Target, PTS sugar transporter subunit IIB: MNVLLVCSGGVSASIFMKKLKQMAEEKKIKFQLKACSLSSVTNTDILLLSPQVAYAKRQLQVYVEDEAHLIQINNFDYASLNTNNVLNEIMNIYTKDMGCK

Starting antibody Fv: VH: QVQLVQSGAEVKKPGASVKVSCKASGYTSTIFYMNWVRQATGQGLEWMGGMHPKHGLAGYAQKFQGRVTMTTNTAISTAYMELSSLRSEDTAVYYCVRVDLLVTPSSLIYYSDPWGQGTLVTVSS VL: QSVLTQPPSASGTPGQRVTISCSGSSSNIGRSEVSWYQQLPGTAPKLLIYSNNERLSGVPDRFSGSKSGTSASLAIGGLQSEDEADYYCAASYDVDDDPIVFGGGTRLTVL

In silico complex, binder last:
């Protein structure tokens, strides 16, 4: 499962990615996580939007199969490195697509 | 307002390590990152790395990977930058920089203020 | 070799308007917000402009910033002798390398 973070870069994006990878490892969740700029977006299973690129949400829906696979990260969660909500949304998509119950 | 006061100037030999401290005063609990930037004499500004004090996570510039460690002691509101295996080209003024995040449901804004006064590190044989 | 290119020097006379350019790419300025710093001789840098064009509280309104595409500009109107300093732009970069990059700096002389 490929997960792509669309972001403006910077220290906060770098550290958010580290925290998300770390939390996924702790929960034994397996996915490929990469980051890109708005102009470099490619097709992916799940698209995460940082707060700075949230304005482009509608235009970015073409890069995922289902609009539910496009996740806008909450501003407070992003700033505070609270990756729990984002990770739960990723897992809900994963279990729904696999038909697990 | 928040002020950042850094430790004093240091003279080191090649191969040694230096640990610069940066103490915050007037500080409240907010969401922020602590960055470190250096400036060699007559040169520009160079970002070394940054860290999230609450989570202890740091990102380092590629150039300094393996030689730099950034830590905090939140009990005394102090950040540290340690640079090892010093060379003559590491002679520079080292600054700590607080980057505050202003968060609302509709915006997230970053601003890098204040800067510490700087710590001169001289590496000579 | 700075990733963000600034002219190494600029000059003007009191009362004049001066602009300082900062040229980057889609990998930095094109994807992120620009900040500007003033460094007076012998002092630490000080933030002037954040979020491309927002002045920090206490910064005179004769300082303004703008961004277009992959370039940014700092404008100083009503130039004063105390504006003589080094000026740096900064932007974010890709998460995999150096997330923050500075311009090489511009030394402003007030004649």
């Amino acid at each position: 499962m490929n997960v792509l973070l669309v972001c403006s870069g910077g220290v906060s994006a770098s550290i958010f990615m580290k925290k998300l990878k770390q939390m996924a490892e702790e929960k034994k969740i397996k996915f490929q996580l990469k980051a890109c700029s708005l102009s470099s977006v490619t097709n992916t299973d799940i698209l995460l939007l940082s707060p700075q690129v949230a304005y482009a949400k509608r235009q970015l829906q073409v890069y995922v199969e289902d609009e539910a696979h496009l996740i806008q990260i909450n501003n407070f969660d992003y700033a505070s490195l609270n990756t729990n909500n984002v990770l739960n949304e990723i897992m809900n998509i994963y279990t729904k697509d696999m038909g697990c119950k | 307002q928040v002020q950042l006061v850094q430790s004093g100037a240091e003279v080191k030999k090649p191969g040694a390590s230096v640990k610069v401290s940066c103490k915050a005063s007037g500080y409240t609990s907010t969401i922020f990152y602590m960055n470190w930037v250096r400036q060699a004499t007559g040169q520009g500004l160079e970002w070394m790395g940054g860290m999230h004090p609450k989570h202890g996570l740091a990102g380092y510039a590629q150039k300094f990977q393996g030689r730099v460690t950034m830590t905090t002691n939140t009990a005394i509101s102090t950040a540290y930058m340690e640079l090892s295996s010093l060379r003559s080209e590491d002679t520079a003024v080292y600054y700590c920089v607080r980057v505050d995040l202003l968060v609302t449901p509709s915006s997230l804004i970053y601003y890098s203020d204040p800067w510490g006064q700087g710590t001169l590190v001289t590496v000579s044989s | 070799q700075s990733v963000l290119t600034q002219p190494p020097s600029a000059s003007g006379t009191p009362g004049q308007r001066v602009t300082i350019s900062c040229s980057g790419s889609s990998s930095n300025i094109g994807r992120s917000e620009v900040s500007w710093y003033q460094q007076l001789p012998g002092t630490a840098p000080k933030l002037l402009i954040y979020s491309n064009n927002e002045r920090l509280s206490g910064v005179p309104d004769r300082f303004s910033g703008s961004k277009s595409g992959t370039s940014a500009s700092l404008a100083i109107g009503g130039l004063q002798s105390e504006d003589e300093a080094d000026y740096y732009c900064a932007a974010s970069y890709d998460v995999d390398d150096d997330p923050i990059v500075f311009g090489g700096g511009t030394r402003l002389t007030v004649l």

The site centres on target loop C7–G10 and the following helix, which presents nonpolar V11 and I15. A serine-rich loop, S37–S40, lies on one flank, and P51, Q52 and N75–L81 on the other. Binder residues are marked HC (heavy chain) or LC (light chain) and numbered sequentially along each; unmarked residues are the target's. None of these binders has been made or assayed: structures and outcomes alike are computed.

## Candidate 1

With G to S at HC position 59 and R to D at LC position 31, predicted binding improves. HC S59 gains a hydrogen bond to S14. LC D31 trades arginine's bond to the C7 backbone for bonds to S37 and S39, plausibly because a carboxylate suits that loop's hydroxyl and backbone donors. Both substitutions enter the running best.

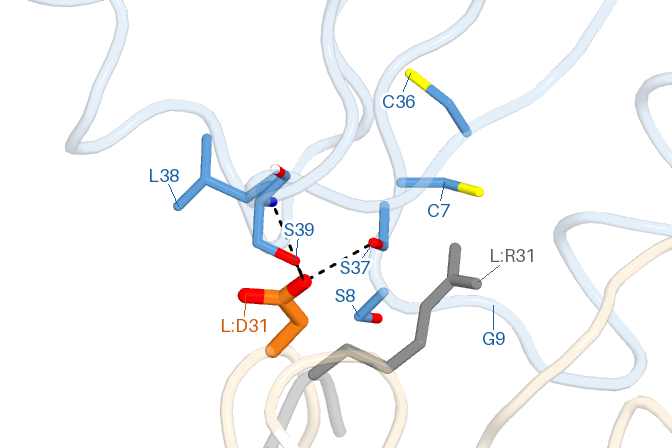
R (gray) to D (orange) at LC position 31, with target C7, S37 and S39 in blue. Throughout, dashed lines are the polar contacts of just the one model drawn; a bond that most other predictions lack is treated as absent in the text.

## Candidate 2

Set against the running best, S to E at HC position 107 with S to N at LC position 32 is far inferior in predicted binding. Beforehand, the HC S107 backbone bonds to N75 and LC S32 touches S8. The variant cannot be placed reliably, so its contacts are unknown.

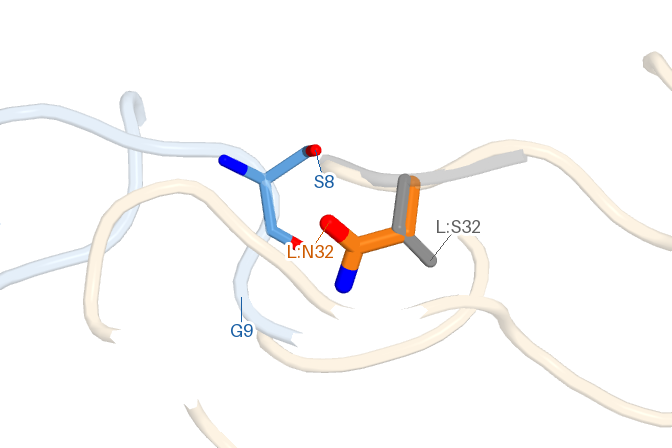
S to N at LC position 32, overlaid on the earlier pose near S8 and G9.

## Candidate 3

For T to S at HC position 104 and S to E at HC position 107, computed affinity is much lower. Both original residues bond to N75 through their backbones, and no dependable pose emerges afterward. The recurring glutamate is suspect, though not isolated.

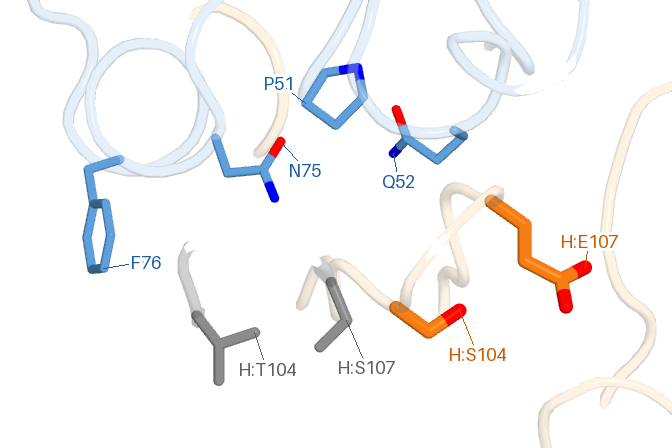
HC S104 and HC E107 substitutions, overlaid on the earlier pose near Q52 and N75.

## Candidate 4

When it comes to Y to R at HC position 33 and T to R at HC position 104, predicted binding gets far worse. The new geometry is uncertain. HC Y33 covers V11, S12 and I15, a largely nonpolar patch that probably accommodates charge poorly.

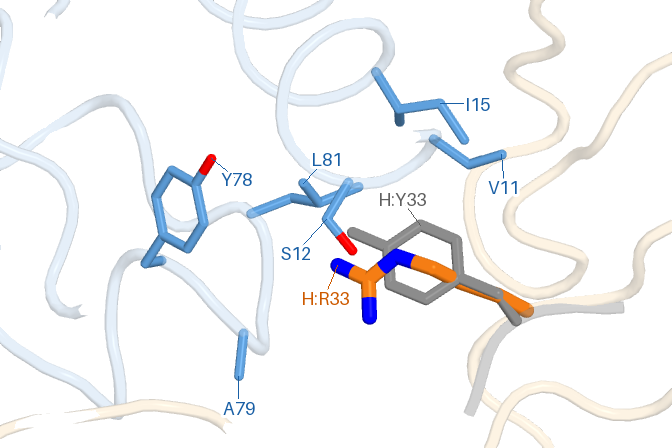
Y to R at HC position 33, beside V11, S12 and I15.

## Candidate 5

A variant with L to M at HC position 57, P to T at 105 and S to V at 107 proves far inferior in modelled binding. HC L57 rests against I15 and K19, while HC P105 and HC S107 make backbone bonds to N75. A disturbed HC loop could explain why no credible pose remains.

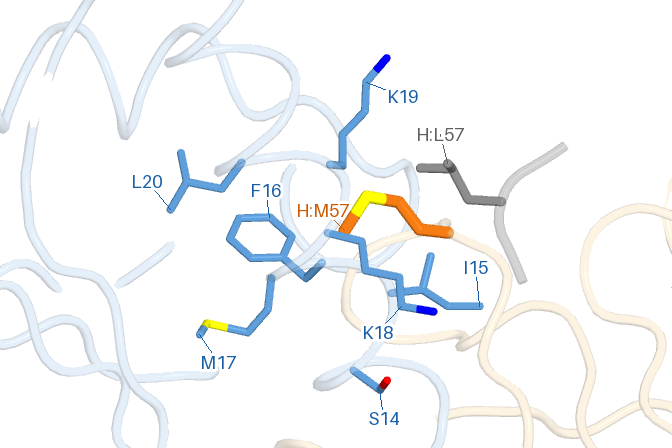
L to M at HC position 57, overlaid on the earlier pose near I15 and K19.

## Candidate 6

For Y to E at HC position 110, D to E at LC position 96 and P to N at LC position 99, predicted affinity is higher. HC E110 gives up tyrosine's bond to Q52, keeps the bond to S12 and gains the V11 backbone. Exposed amide groups at a helix's start often favor carboxylates, which may apply here. The longer LC E96 reaches the A35 backbone, where aspartate had no steady partner. LC N99 retains G10 but loses V11. All three are carried forward, their contributions unresolved.

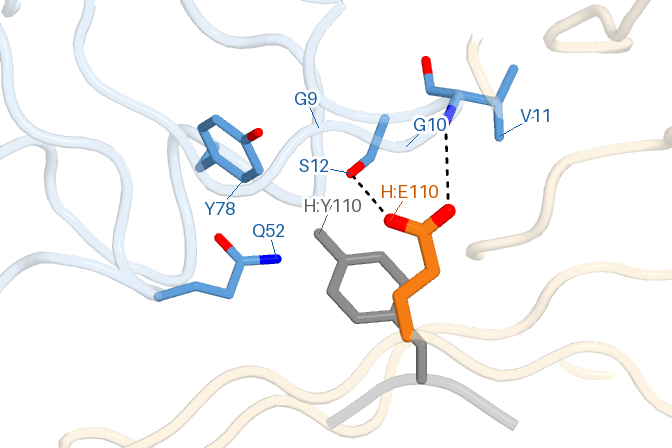
Y to E at HC position 110, beside G10, V11, S12 and Q52.

## Candidate 7

With I to W at HC position 31 and L to I at HC position 57, predicted binding stays about where it was. Tryptophan extends contact from A79 to F76 and S80, and isoleucine adds K18 to I15 and K19. Broader coverage brings no evident benefit, and neither is kept.

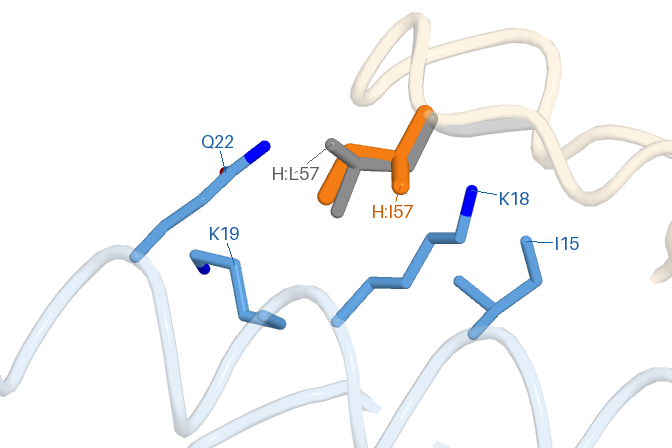
L to I at HC position 57, beside I15, K18 and K19.

## Candidate 8

Compared with the running best, G to L at HC position 50 with D to R at LC position 31 is far inferior in computed binding. Arginine touches S37 but forfeits aspartate's hydrogen bonds. Leucine presses against V11 and I15, which glycine only grazes, and may crowd them.

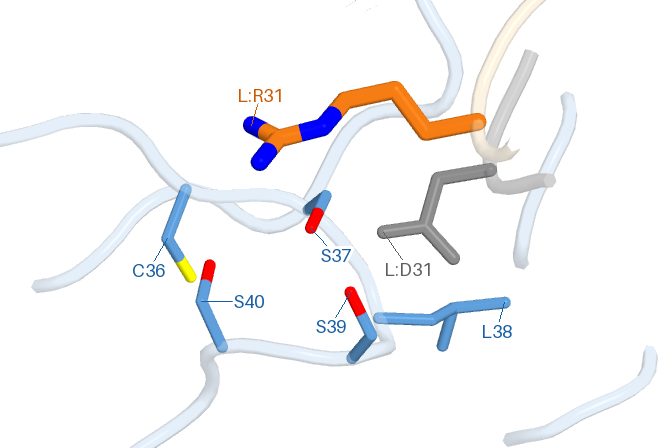
D to R at LC position 31, beside S37, L38 and S39.

## Candidate 9

For L to K at HC position 57 and S to D at HC position 107, expected affinity is much lower, with no trustworthy pose. Lysine would bring positive charge toward I15 and K19. HC S107 now only brushes N75, so any role there may concern loop shape.

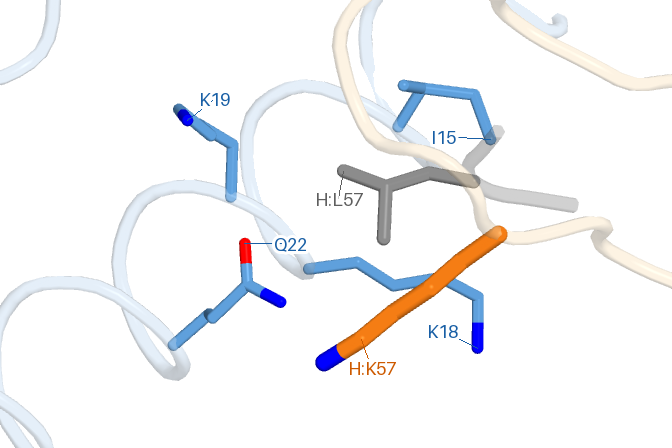
L to K at HC position 57, overlaid on the earlier pose near I15, K18 and K19.

## Candidate 10

With D to P at LC position 31 and S to Y at LC position 32, predicted binding gets worse. Proline touches S37, but its ring cannot hydrogen-bond to the serines. Tyrosine spreads from S8 onto G9 and S37, apparently without compensating.

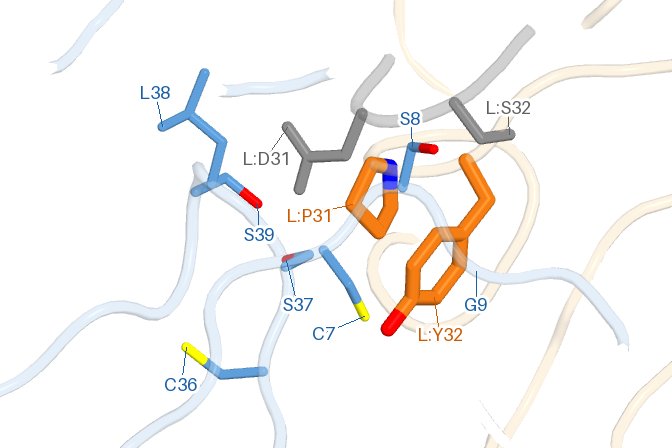
LC P31 and LC Y32 substitutions, beside S8, G9, S37 and S39.

## Candidate 11

Pairing A to E at HC position 58 with D to P at LC position 31 gives inferior modelled binding. Either residue at HC position 58 merely skims I15 and K18. The likelier costs are aspartate's lost bonds and the loss of the bond between HC S59 and S14.

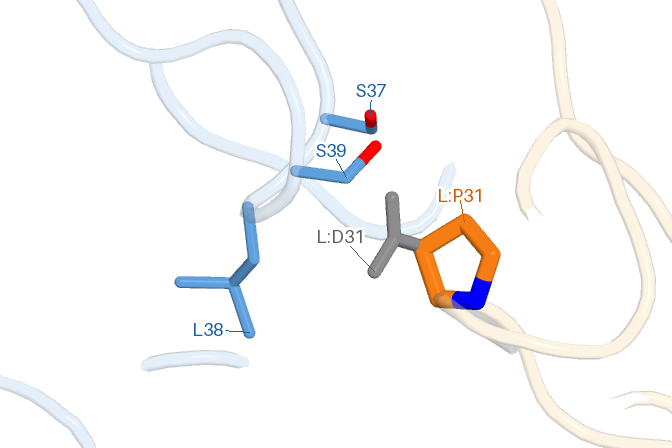
D to P at LC position 31, beside S37, L38 and S39.

## Candidate 12

For S to G at HC position 59 and D to R at LC position 31, predicted affinity is lower. Reversing candidate 1 removes the hydrogen bonds to S14, S37 and S39, supporting the pair's value without separating its members.

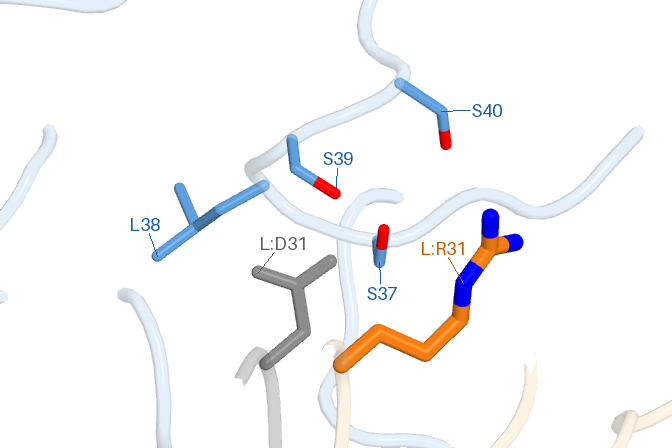
D to R at LC position 31, beside the S37–S40 loop.

## Candidate 13

As for D to Q at LC position 31 and S to R at LC position 32, computed binding weakens. Arginine adds a bond to the S8 backbone, but glutamine only leans on S39. Polarity alone seems insufficient at LC position 31; aspartate's length or charge probably matters.

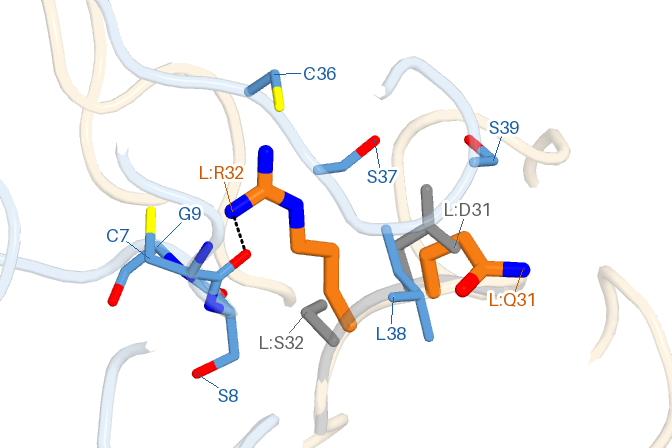
LC Q31 and LC R32 substitutions, beside S8, S37 and S39.

## Candidate 14

Against the running best, L to N at HC position 57 with A to H at HC position 58 is inferior in predicted binding. Asparagine keeps I15 and K19 and adds L81, but its amide may suit these nonpolar surfaces poorly. Histidine, like alanine, scarcely meets the target.

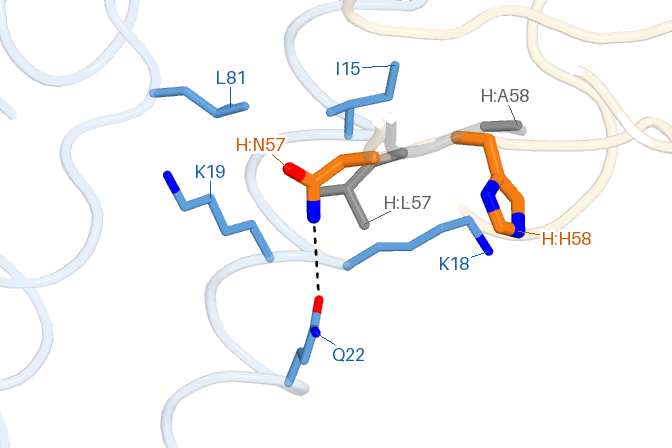
HC N57 and HC H58 substitutions, beside I15, K18, K19 and L81.

## Candidate 15

For G to Q at HC position 50, H to P at HC position 55 and S to A at LC position 92, modelled affinity is much lower. Alanine lacks the hydroxyl for LC S92's bonds to the S8 and G10 backbones, while proline preserves contact with L81. Glutamine gains bonds to V11 and S14, yet enlarging HC G50 again accompanies a large decline, suggesting limited room.

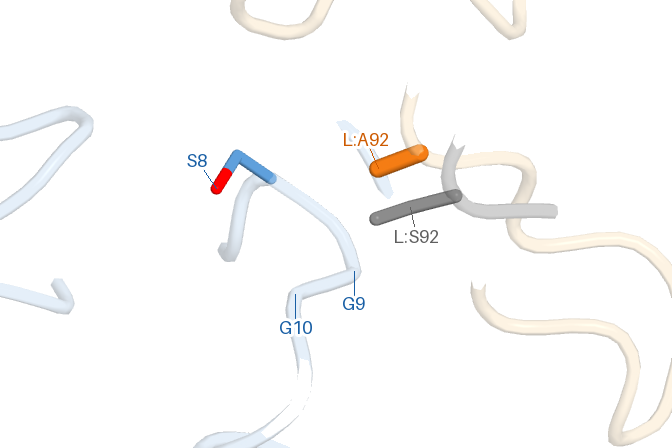
S to A at LC position 92, beside S8, G9 and G10.

## Candidate 16

With S to Q at HC position 59 and L to Q at HC position 108, predicted binding gets worse. HC Q59 bonds to K18 as well as S14. HC Q108 keeps P51 and bonds to the N75 backbone, but leaves Y78 and A79. Lost nonpolar contact may outweigh the new bonds.

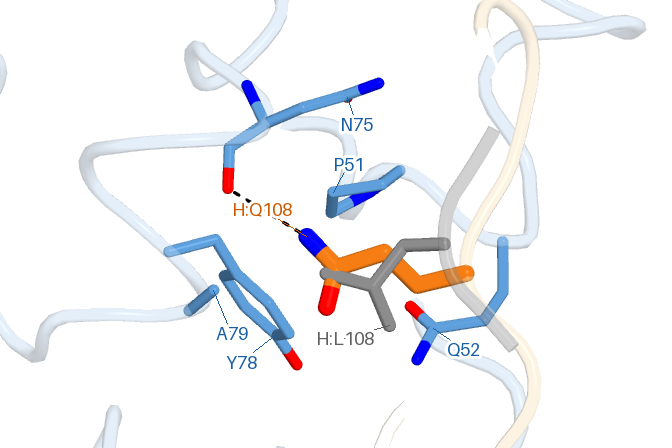
L to Q at HC position 108, beside P51, N75, Y78 and A79.

## Candidate 17

Set against the running best, L to V at HC position 108 with N to P at LC position 99 is superior in predicted binding. Valine retains P51 and Y78, exchanges A79 for N75 and bonds through its backbone to Q52, perhaps because a shorter side chain lets the loop approach. The restored proline touches S14 as well as G10, and HC H55 gains a bond to K19. Both substitutions are kept.

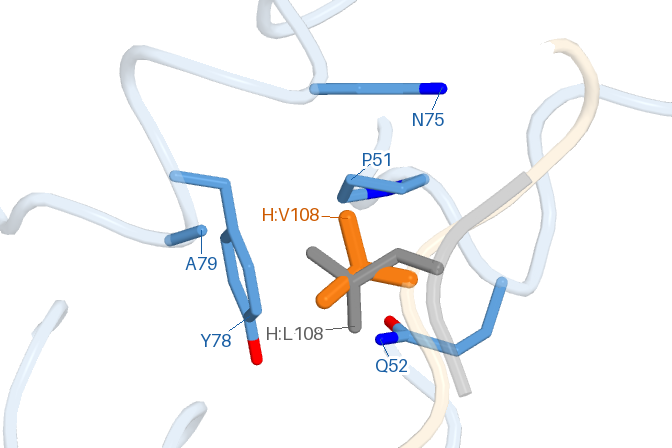
L to V at HC position 108, beside P51, Q52, N75 and Y78.

## Candidate 18

For Y to R at HC position 111 and E to P at LC position 33, computed affinity is similar. Before and after, the HC position has no lasting target contact and the LC position only grazes S8. Neither substitution is kept.

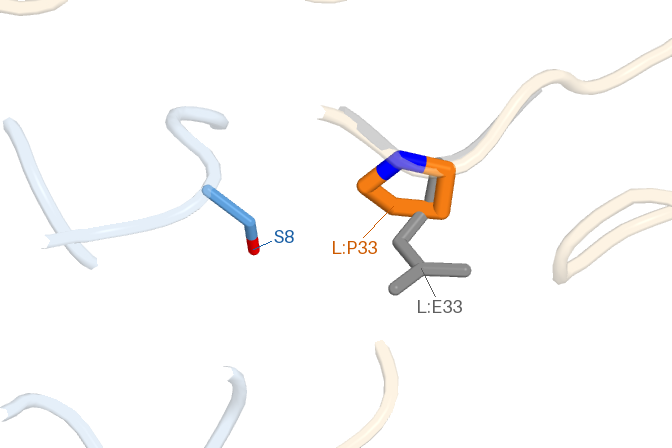
E to P at LC position 33, beside S8.

## What the predictions favor

The overall best is candidate 17, predicted to bind far better than the start: VH: QVQLVQSGAEVKKPGASVKVSCKASGYTSTIFYMNWVRQATGQGLEWMGGMHPKHGLASYAQKFQGRVTMTTNTAISTAYMELSSLRSEDTAVYYCVRVDLLVTPSSVIEYSDPWGQGTLVTVSS VL: QSVLTQPPSASGTPGQRVTISCSGSSSNIGDSEVSWYQQLPGTAPKLLIYSNNERLSGVPDRFSGSKSGTSASLAIGGLQSEDEADYYCAASYDVEDDPIVFGGGTRLTVL

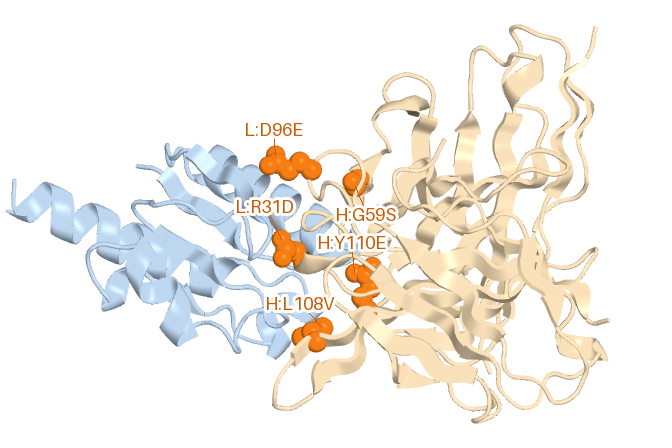
The final complex, with target pale blue, binder pale orange and side chains differing from the start as orange spheres.

The retained changes are HC S59, HC V108, HC E110, LC D31 and LC E96. None was tried alone, so their individual roles are inferred.

The predictions favor well-placed carboxylates: LC D31 at S37 and S39, HC E110 at V11 and S12, and LC E96 at the A35 backbone and in a salt bridge with K21. Small hydroxyl side chains support them, HC S59 at S14 and LC S92 at the G10 backbone. Nonpolar surfaces appear best served by aromatic HC Y33 over V11 and I15, aliphatic HC L57 along I15 and K19, and compact HC V108 against P51 and Y78.

The predictions argue against replacing LC D31, enlarging HC G50, or putting charged or amide side chains on those nonpolar patches. Every candidate altering HC position 104, 105 or 107, near N75, loses a reliable pose. Extra contacts alone do not assure better predicted binding; matching size and chemistry seems to matter more.